# Editing a nanobody against a Roseobacter DUF4123 domain-containing protein

Target, a DUF4123 domain-containing protein from Roseobacter: MSNDLASLFPHDPVKAQRDDRLRTLLFDLPDTADGDPIRSYLLLDAAAAPEIATYALAFPEPASCLFDGDAYEDLADVAPWVIQIDPFGDALDWYLDRGWGQNWGVFVQTALPLARLKTRLKSHLYVSSEDQGKMFFKFYRPRTLRDYLHAFEPEQLSNFFFKLEAYVVEGADVNEAMKFSCDTEGSLLRETLNLRPDA

Starting nanobody, numbered sequentially along the chain: QVQLQESGGGLVQAGGSLRLSCAASRSVSRYFDVNWYRQPPGMQRELVATINLFGDTNYADSVKGRFTISRDRARNTVYLQMNSLKPEDTGVYYCNAEDYDFRSDTIDSYWGQGTQVTVSS

Predicted complex (target, then binder):
């Protein structure tokens, strides 16, 4: 547990209300249709801030870099990292204090355990376009998700969301979150969620 | 700043084998794609084989099952093993590396000078 009482102290009631609503969005989740519990994971772009790679393994929460082997040795400080977050864990507190609204990363909601989620997410880093070209897709960046998911064809979206229930990202305004999911027809579903009732 | 040097080309009879090497001045693990292209006489340069950041490989249909791309990080080298060579495989073979800068989102492309492969009947 963290000894940093200042990060848990509600001396900013606006931020505290925003954080509380975001925690509800991330952790008050139904089971899948098969009855499996859904978890939230934090997916971070280490290229966005130097502290991300420094702290990704500093918390008790399980975490992994999406690159491994020689790619990890060469690129870990600019790679995507995934952390299994807890509602009362230090990793989430750190992110809410430092990263929300800073284009650091996205949340992924899934019933998959960390090891299987890592394998699934790695498969999305190289994607094929309809023109048969391969491209590197940085789905772990909030702006990239907001700007590019609508351009995917239904089959591409169905594949992207296979075994993944939703992505939750910061909006253009820190008081909003956006939730992306895919229906059974391959259509993108998006919701904008107000993190402050009076805003 | 990345320098690539191809070697291993030459004259070989149909049905024979050659192994091309692409030696890099920096670790080959930092490149997103390392590619072999070839340019047959009087024709456009065409992609032959690729190996990506994670070690996944892909091949042109004309060489599948006969060519194998691989890399050796200790020797800082990417290889193209070419078996069951045909006269149609004749051309200049080029090594290409595409280096993606995660901070700037730019791609820098580097090319070797090429090595000649000639497959005689």
């Amino acid at each position: 547990m963290s000894n940093d009482l200042a990060s848990l102290f509600p001396h900013d009631p606006v931020k505290a209300q925003r954080d509380d609503r975001l925690r509800t969005l991330l952790f008050d989740l139904p089971d899948t249709a098969d009855g499996d519990p859904i978890r939230s994971y934090l997916l971070l772009d280490a290229a966005a801030a130097p502290e991300i790679a420094t702290y990704a393994l500093a918390f008790p929460e399980p975490a992994s870099c999406l690159f491994d082997g020689d790619a990890y040795e060469d690129l870990a400080d600019v790679a995507p990292w995934v952390i299994q977050i807890d509602p009362f864990g230090d990793a989430l507190d750190w992110y809410l204090d430092r990263g929300w609204g800073q284009n650091w990363g996205v949340f992924v909601q899934t019933a998959l355990p960390l090891a299987r989620l890592k394998t699934r997410l790695k498969s999305h880093l190289y994607v094929s376009s309809e023109d048969q070209g391969k491209m590197f897709f940085k789905f772990y960046r909030p702006r990239t998700l907001r700007d590019y998911l609508h351009a995917f064809e239904p089959e591409q979206l169905s594949n992207f969301f296979f075994k993944l229930e939703a992505y939750v990202v910061e909006g253009a305004d820190v008081n909003e979150a956006m939730k992306f999911s895919c229906d059974t027809e391959g259509s993108l579903l998006r919701e904008t969620l107000n993190l402050r009732p009076d805003a | 700043q990345v320098q690539l040097q191809e070697s291993g080309g030459g004259l070989v009879q149909a049905g024979g084998s050659l192994r091309l090497s692409c030696a890099a001045s920096r670790s080959v693990s930092r490149y997103f794609d390392v590619n072999w292209y070839r340019q047959p006489p009087g024709m456009q340069r065409e992609l032959v084989a690729t190996i990506n950041l994670f070690g996944d490989t892909n091949y042109a249909d004309s060489v599948k099952g006969r060519f194998t791309i691989s890399r050796d990080r200790a020797r800082n080298t990417v290889y193209l093993q070419m078996n069951s060579l045909k006269p149609e495989d004749t051309g200049v073979y080029y090594c290409n590396a595409e280096d993606y800068d995660f901070r700037s989102d730019t791609i820098d492309s580097y090319w070797g000078q090429g090595t000649q492969v000639t497959v005689s009947s």

Nothing was measured in a lab, and every structure and outcome here is a computed prediction.

## L53F

L53F, in the binder's CDR2, ranked far worse and was dropped. The leucine had rested against target F67, A71 and L75, with its backbone hydrogen-bonded to target Y126. The variant could not be placed reliably on the target. Phenylalanine is also hydrophobic, so its bulk and flat shape were the likely problem.

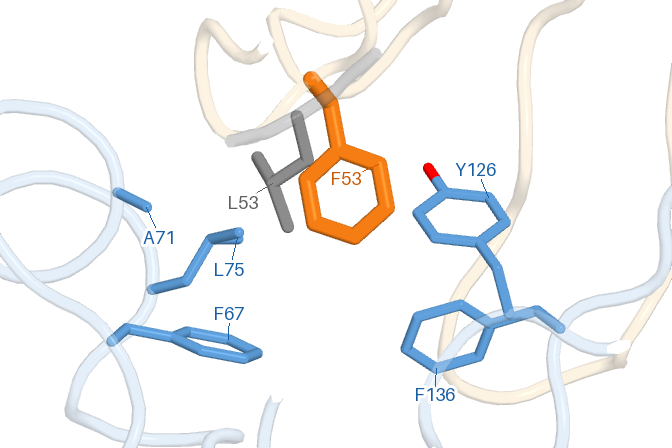
L53F near target F67, A71, L75 and Y126, with the old side chain gray, the new one orange and target residues blue. Here and below, any dashes link polar atoms that lie close in one sampled model; a bond that most other predictions lack is treated as absent in the text.

## F54L and R103L

Predicted binding was weaker with F54L in CDR2 and R103L in CDR3, and neither was kept. Binder F54 had lain against target F67, L125 and Y126, while binder R103 had formed a salt bridge with target D77 and touched V78. Leucine cannot replace that charge pairing, but with an uncertain pose and simultaneous edits, the cause remained open.

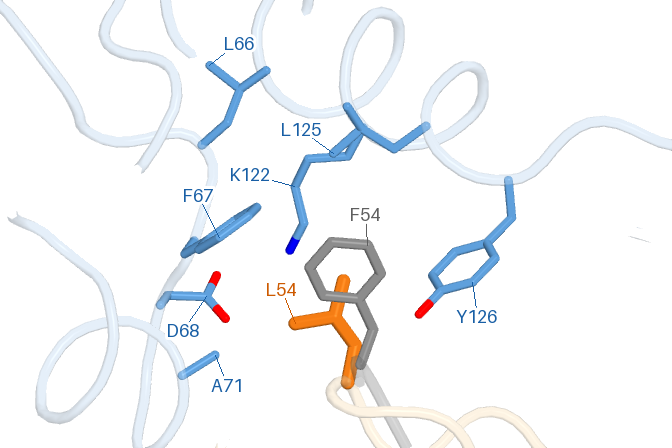
F54L near target F67, L125 and Y126, with the variant laid onto the earlier design's pose.

## F54L and Y100M

Pairing F54L with Y100M in CDR3 ranked better, making this the best design so far. Binder L54 preserved the phenylalanine's contacts with target F67, L125 and Y126. Where binder Y100 had only grazed target K138, the flexible methionine settled against it, plausibly along the lysine's hydrocarbon stem. Neither edit can take sole credit, but tolerance of L54 here cast suspicion on R103L in the previous variant.

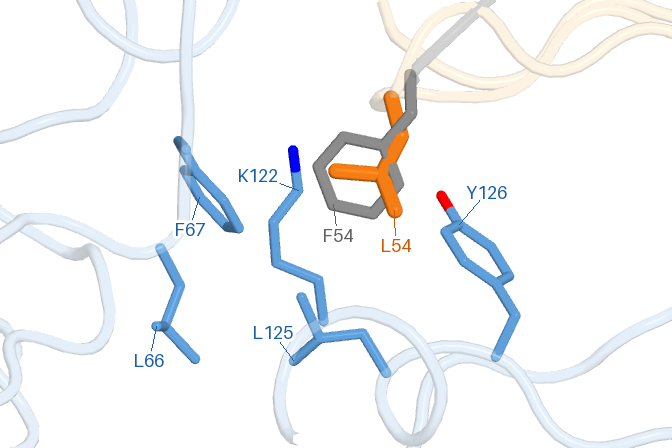
F54L beside target F67, L125 and Y126.

## S29D

S29D, in CDR1, left predicted binding about the same and was not adopted. The serine had only brushed target D74 and L75, and the aspartate made no lasting contact, so little seemed to be at stake.

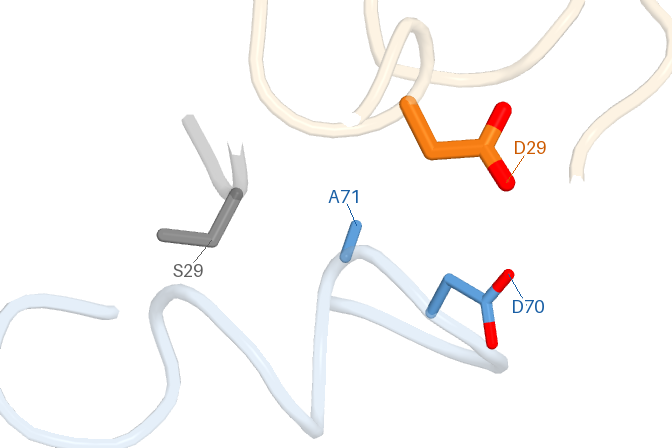
S29D near target D70 and A71, with the old binder laid onto the new pose.

## Y31F

The CDR1 edit Y31F was predicted to strengthen binding and was carried forward. Neither ring touched the target consistently, so the contacts did not explain why removing the hydroxyl helped.

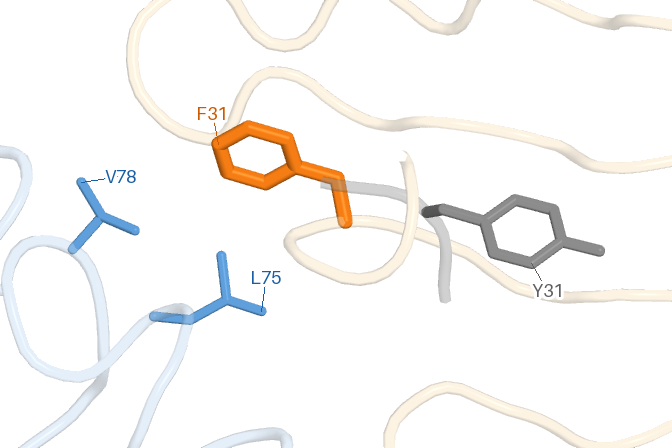
Y31F near target L75 and V78.

## F31M and R103I

F31M with R103I ranked worse, and both were discarded. Binder position 31 made no stable contact either way. Binder I103 gave up the arginine's salt bridge to target D77 and its packing on V78, merely skimming A47 and R141. Binder R30 also lost its packing against target D74. Both variants that removed R103 had now fallen behind, suggesting that its charge mattered, although each carried another edit.

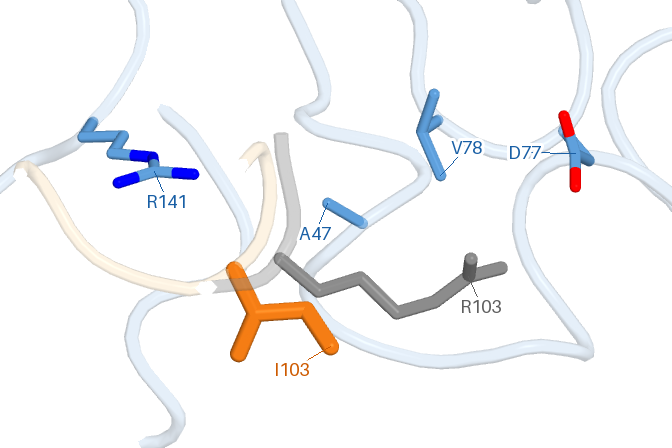
R103I among target A47, D77, V78 and R141.

## F102I

Predicted binding was far weaker with F102I in CDR3, so the phenylalanine stayed. Its ring had contacted target F67, L75, V78, F136 and K138, and its backbone had hydrogen-bonded to K138 and R141. Isoleucine retained only the K138 packing and the R141 bond. Binder L53 also lost target A71, and binder R103 lost D77 and V78. A smaller, branched side chain apparently could not span this hydrophobic patch or hold the neighboring residues in place.

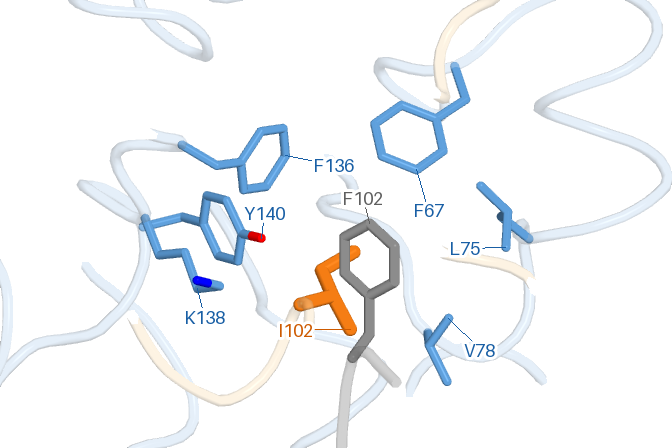
F102I among target F67, L75, V78, F136 and K138.

## L53S

L53S ranked far worse and was set aside. No dependable pose emerged. Small, polar serine probably could not cover target F67, A71 and L75 as leucine had, even though it had the same backbone available to bond with Y126.

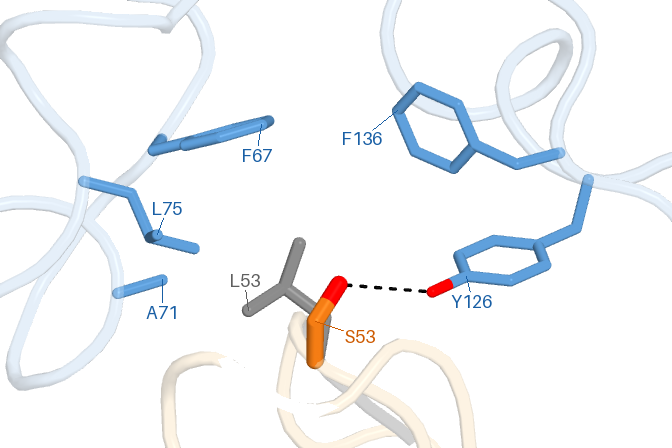
L53S near target F67, A71, L75 and Y126.

## L53I

With L53I, predicted binding was stronger, and the variant became the best design so far. Isoleucine held on to target F67 and L75 and the backbone bond to Y126, but no longer reached A71. Elsewhere, binder F32 gained target M135 and binder L54 gained K122, while binder F102 stopped packing on K138. The same bulk, branched differently, may have let the loops settle more favorably.

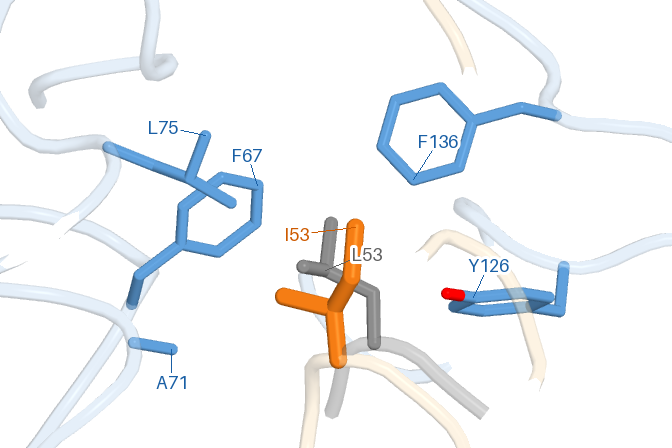
L53I beside target F67, A71, L75 and Y126.

## I53W

I53W was predicted to weaken binding sharply and was rejected. The isoleucine's fit against target F67 and L75 gave way to an uncertain pose. Alongside the phenylalanine and serine results, this suggested a site sized for a medium aliphatic side chain.

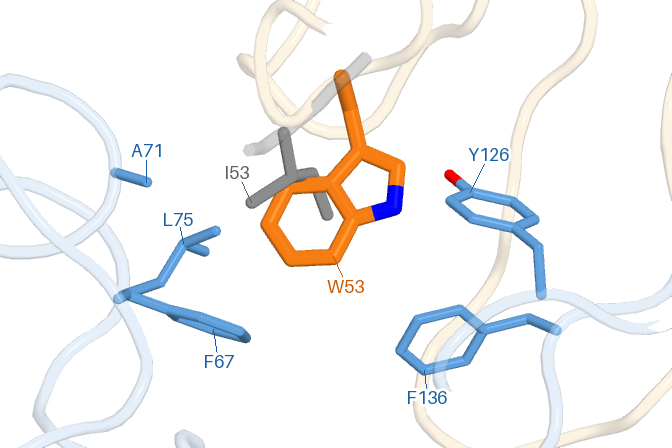
I53W near target F67, A71, L75 and Y126.

## F32L and V34T

The CDR1 pair F32L and V34T ranked far worse and was not retained. Binder F32 had packed against target Y126, K134, M135 and F136, with a backbone hydrogen bond to Y126, whereas L32 made no persistent contact. The interface rearranged: binder F31 met target L75 and binder D33 engaged Y126, while binder S27, S29 and I53 lost contacts with target D74, D70 and F67, respectively.

Binder position 34 had no steady contact before or after. It usually points into a nanobody's core, so a polar threonine might have disturbed the loop's support, but this variant could not separate the edits.

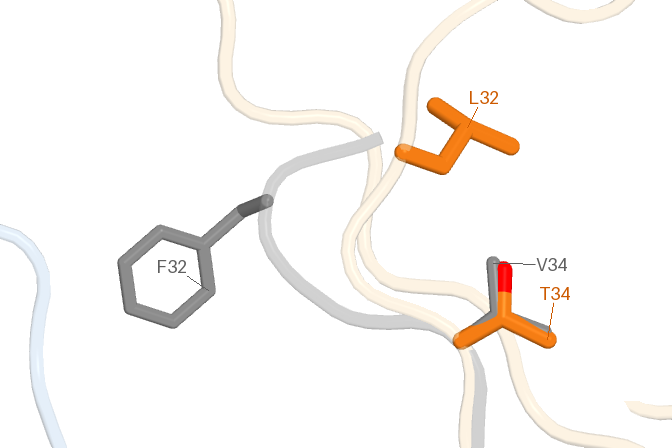
F32L and V34T, with the old binder laid onto the new pose and no target residue close enough to be drawn.

## D33S

D33S, in CDR1, ranked about level with the best design so far and was not taken up. The aspartate's salt bridge to target K134 disappeared, and serine offered no regular contact in return. That charge pair appeared dispensable, perhaps because water competed for it.

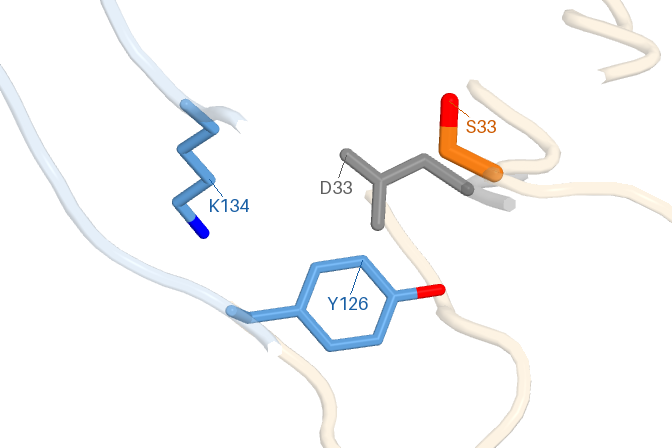
D33S near target Y126 and K134.

## F32L and D33S

Together, F32L and D33S were predicted to strengthen binding, and both were carried forward. Binder L32 kept the backbone bond to target Y126 and the packing on Y126 and F136, giving up K134 and M135. Binder S33 again lacked the salt bridge, and binder F102 regained packing on target K138 while losing F67.

Since D33S alone had been neutral, the gain pointed to F32L, at least beside S33, although the contacts did not show why. The earlier setback with F32L could therefore have come from V34T or from having aspartate next door.

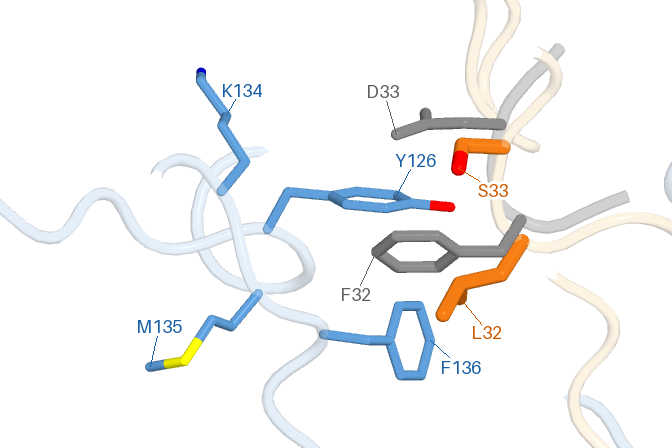
F32L and D33S near target Y126, K134, M135 and F136.

## S29N

S29N ranked worse, so the serine remained. Binder S29 now sat against target D70, and asparagine did likewise, leaving no contact change to explain the decline.

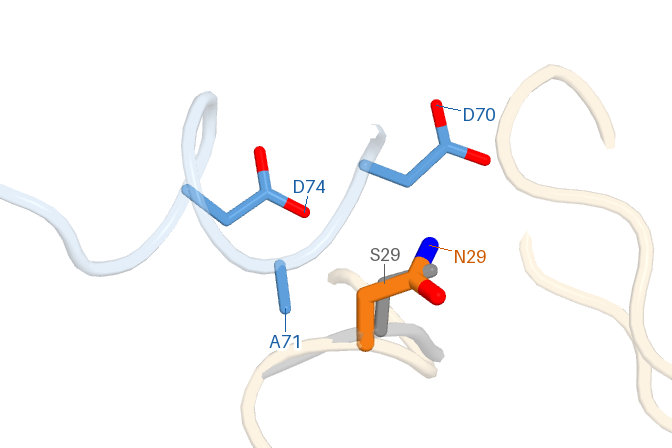
S29N near target D70, A71 and D74.

## S33E and I53L

Predicted binding was essentially unchanged by S33E with I53L, and neither was adopted. Binder E33 restored a salt bridge to target K134. Binder L53 added target A71 to the contacts isoleucine had made, and binder F102 recovered F67. The extra contacts brought no net benefit, though opposing effects of the edits could have canceled.

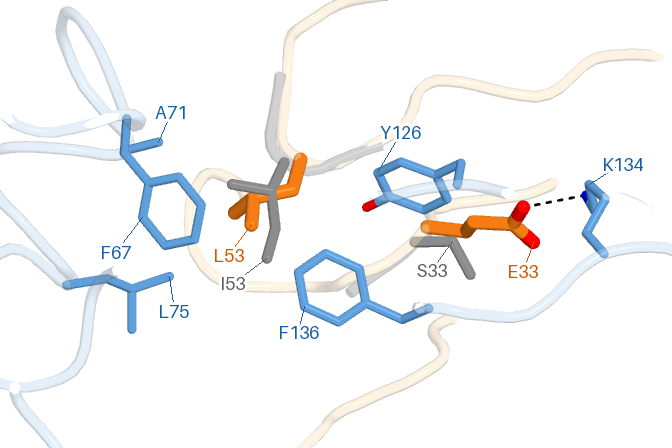
I53L and S33E near target F67, A71, L75, Y126 and K134.

## R30I and F102D

R30I in CDR1 with F102D ranked far worse, and both were dropped. The variant had no trustworthy pose. Binder R30 had packed on target D74 and L75, with a backbone bond to D74, while binder F102 had covered L75, V78, F136 and K138. Putting a carboxylate on that largely hydrophobic surface was probably costly, consistent with the F102I result, but R30I may also have contributed.

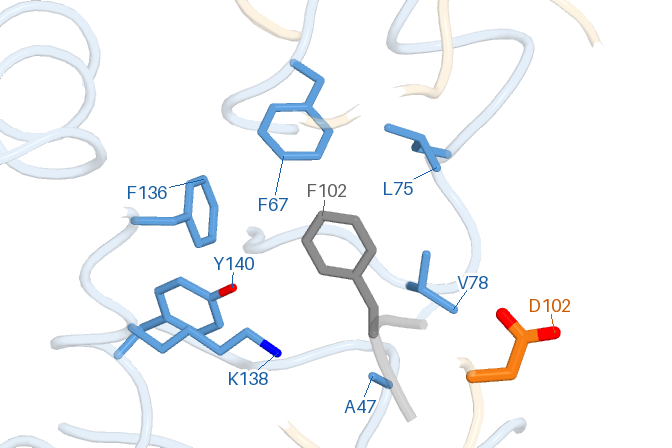
F102D near target L75, V78, F136 and K138, with the variant laid onto the earlier design's pose.

## The final design

The best design overall carried Y31F, F32L, D33S, L53I, F54L and Y100M. It ranked far better than the starting nanobody, and its interface was predicted with confidence.

Final sequence: QVQLQESGGGLVQAGGSLRLSCAASRSVSRFLSVNWYRQPPGMQRELVATINILGDTNYADSVKGRFTISRDRARNTVYLQMNSLKPEDTGVYYCNAEDMDFRSDTIDSYWGQGTQVTVSS

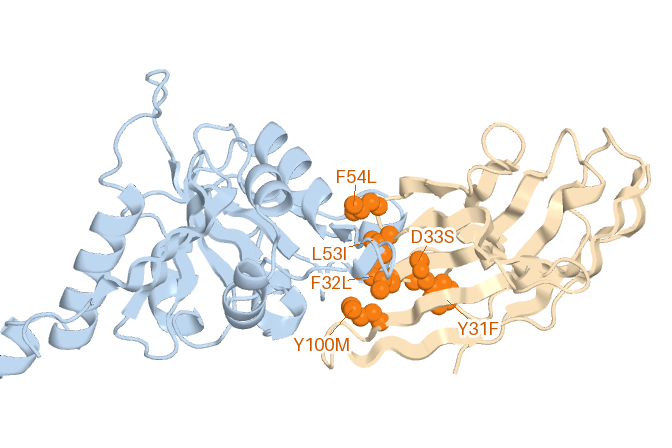
The whole final complex, with the target pale blue, the binder pale orange and side chains that differ from the start shown as orange spheres.

## What the predictions favor for this target

The predictions favored hydrophobic side chains of well-matched size over target F67, L75, V78, Y126 and F136. Binder position 53 needed isoleucine or leucine, and position 102 did best with phenylalanine. Leucine suited binder positions 32 and 54, and methionine at 100 lay against target F136 and K138, though these arrived in paired edits. Backbone hydrogen bonds tied binder L32 and I53 to target Y126, and binder F102 to target R141.

Around this core, the predictions supported keeping binder R103 paired with target D77. Binder D105 bridged to target K138 and R141, and binder S27, R30 and framework R73 engaged target D74, but none was tested alone. Serine at binder position 29 and phenylalanine at 31 were favored for unclear reasons, while a salt bridge from 33 to target K134 appeared optional.

The clearest things to avoid were aromatics or serine at binder position 53 and loss of the ring at 102. Hydrophobic replacements for binder R103, and the V34T edit, also looked risky, on evidence from paired edits only.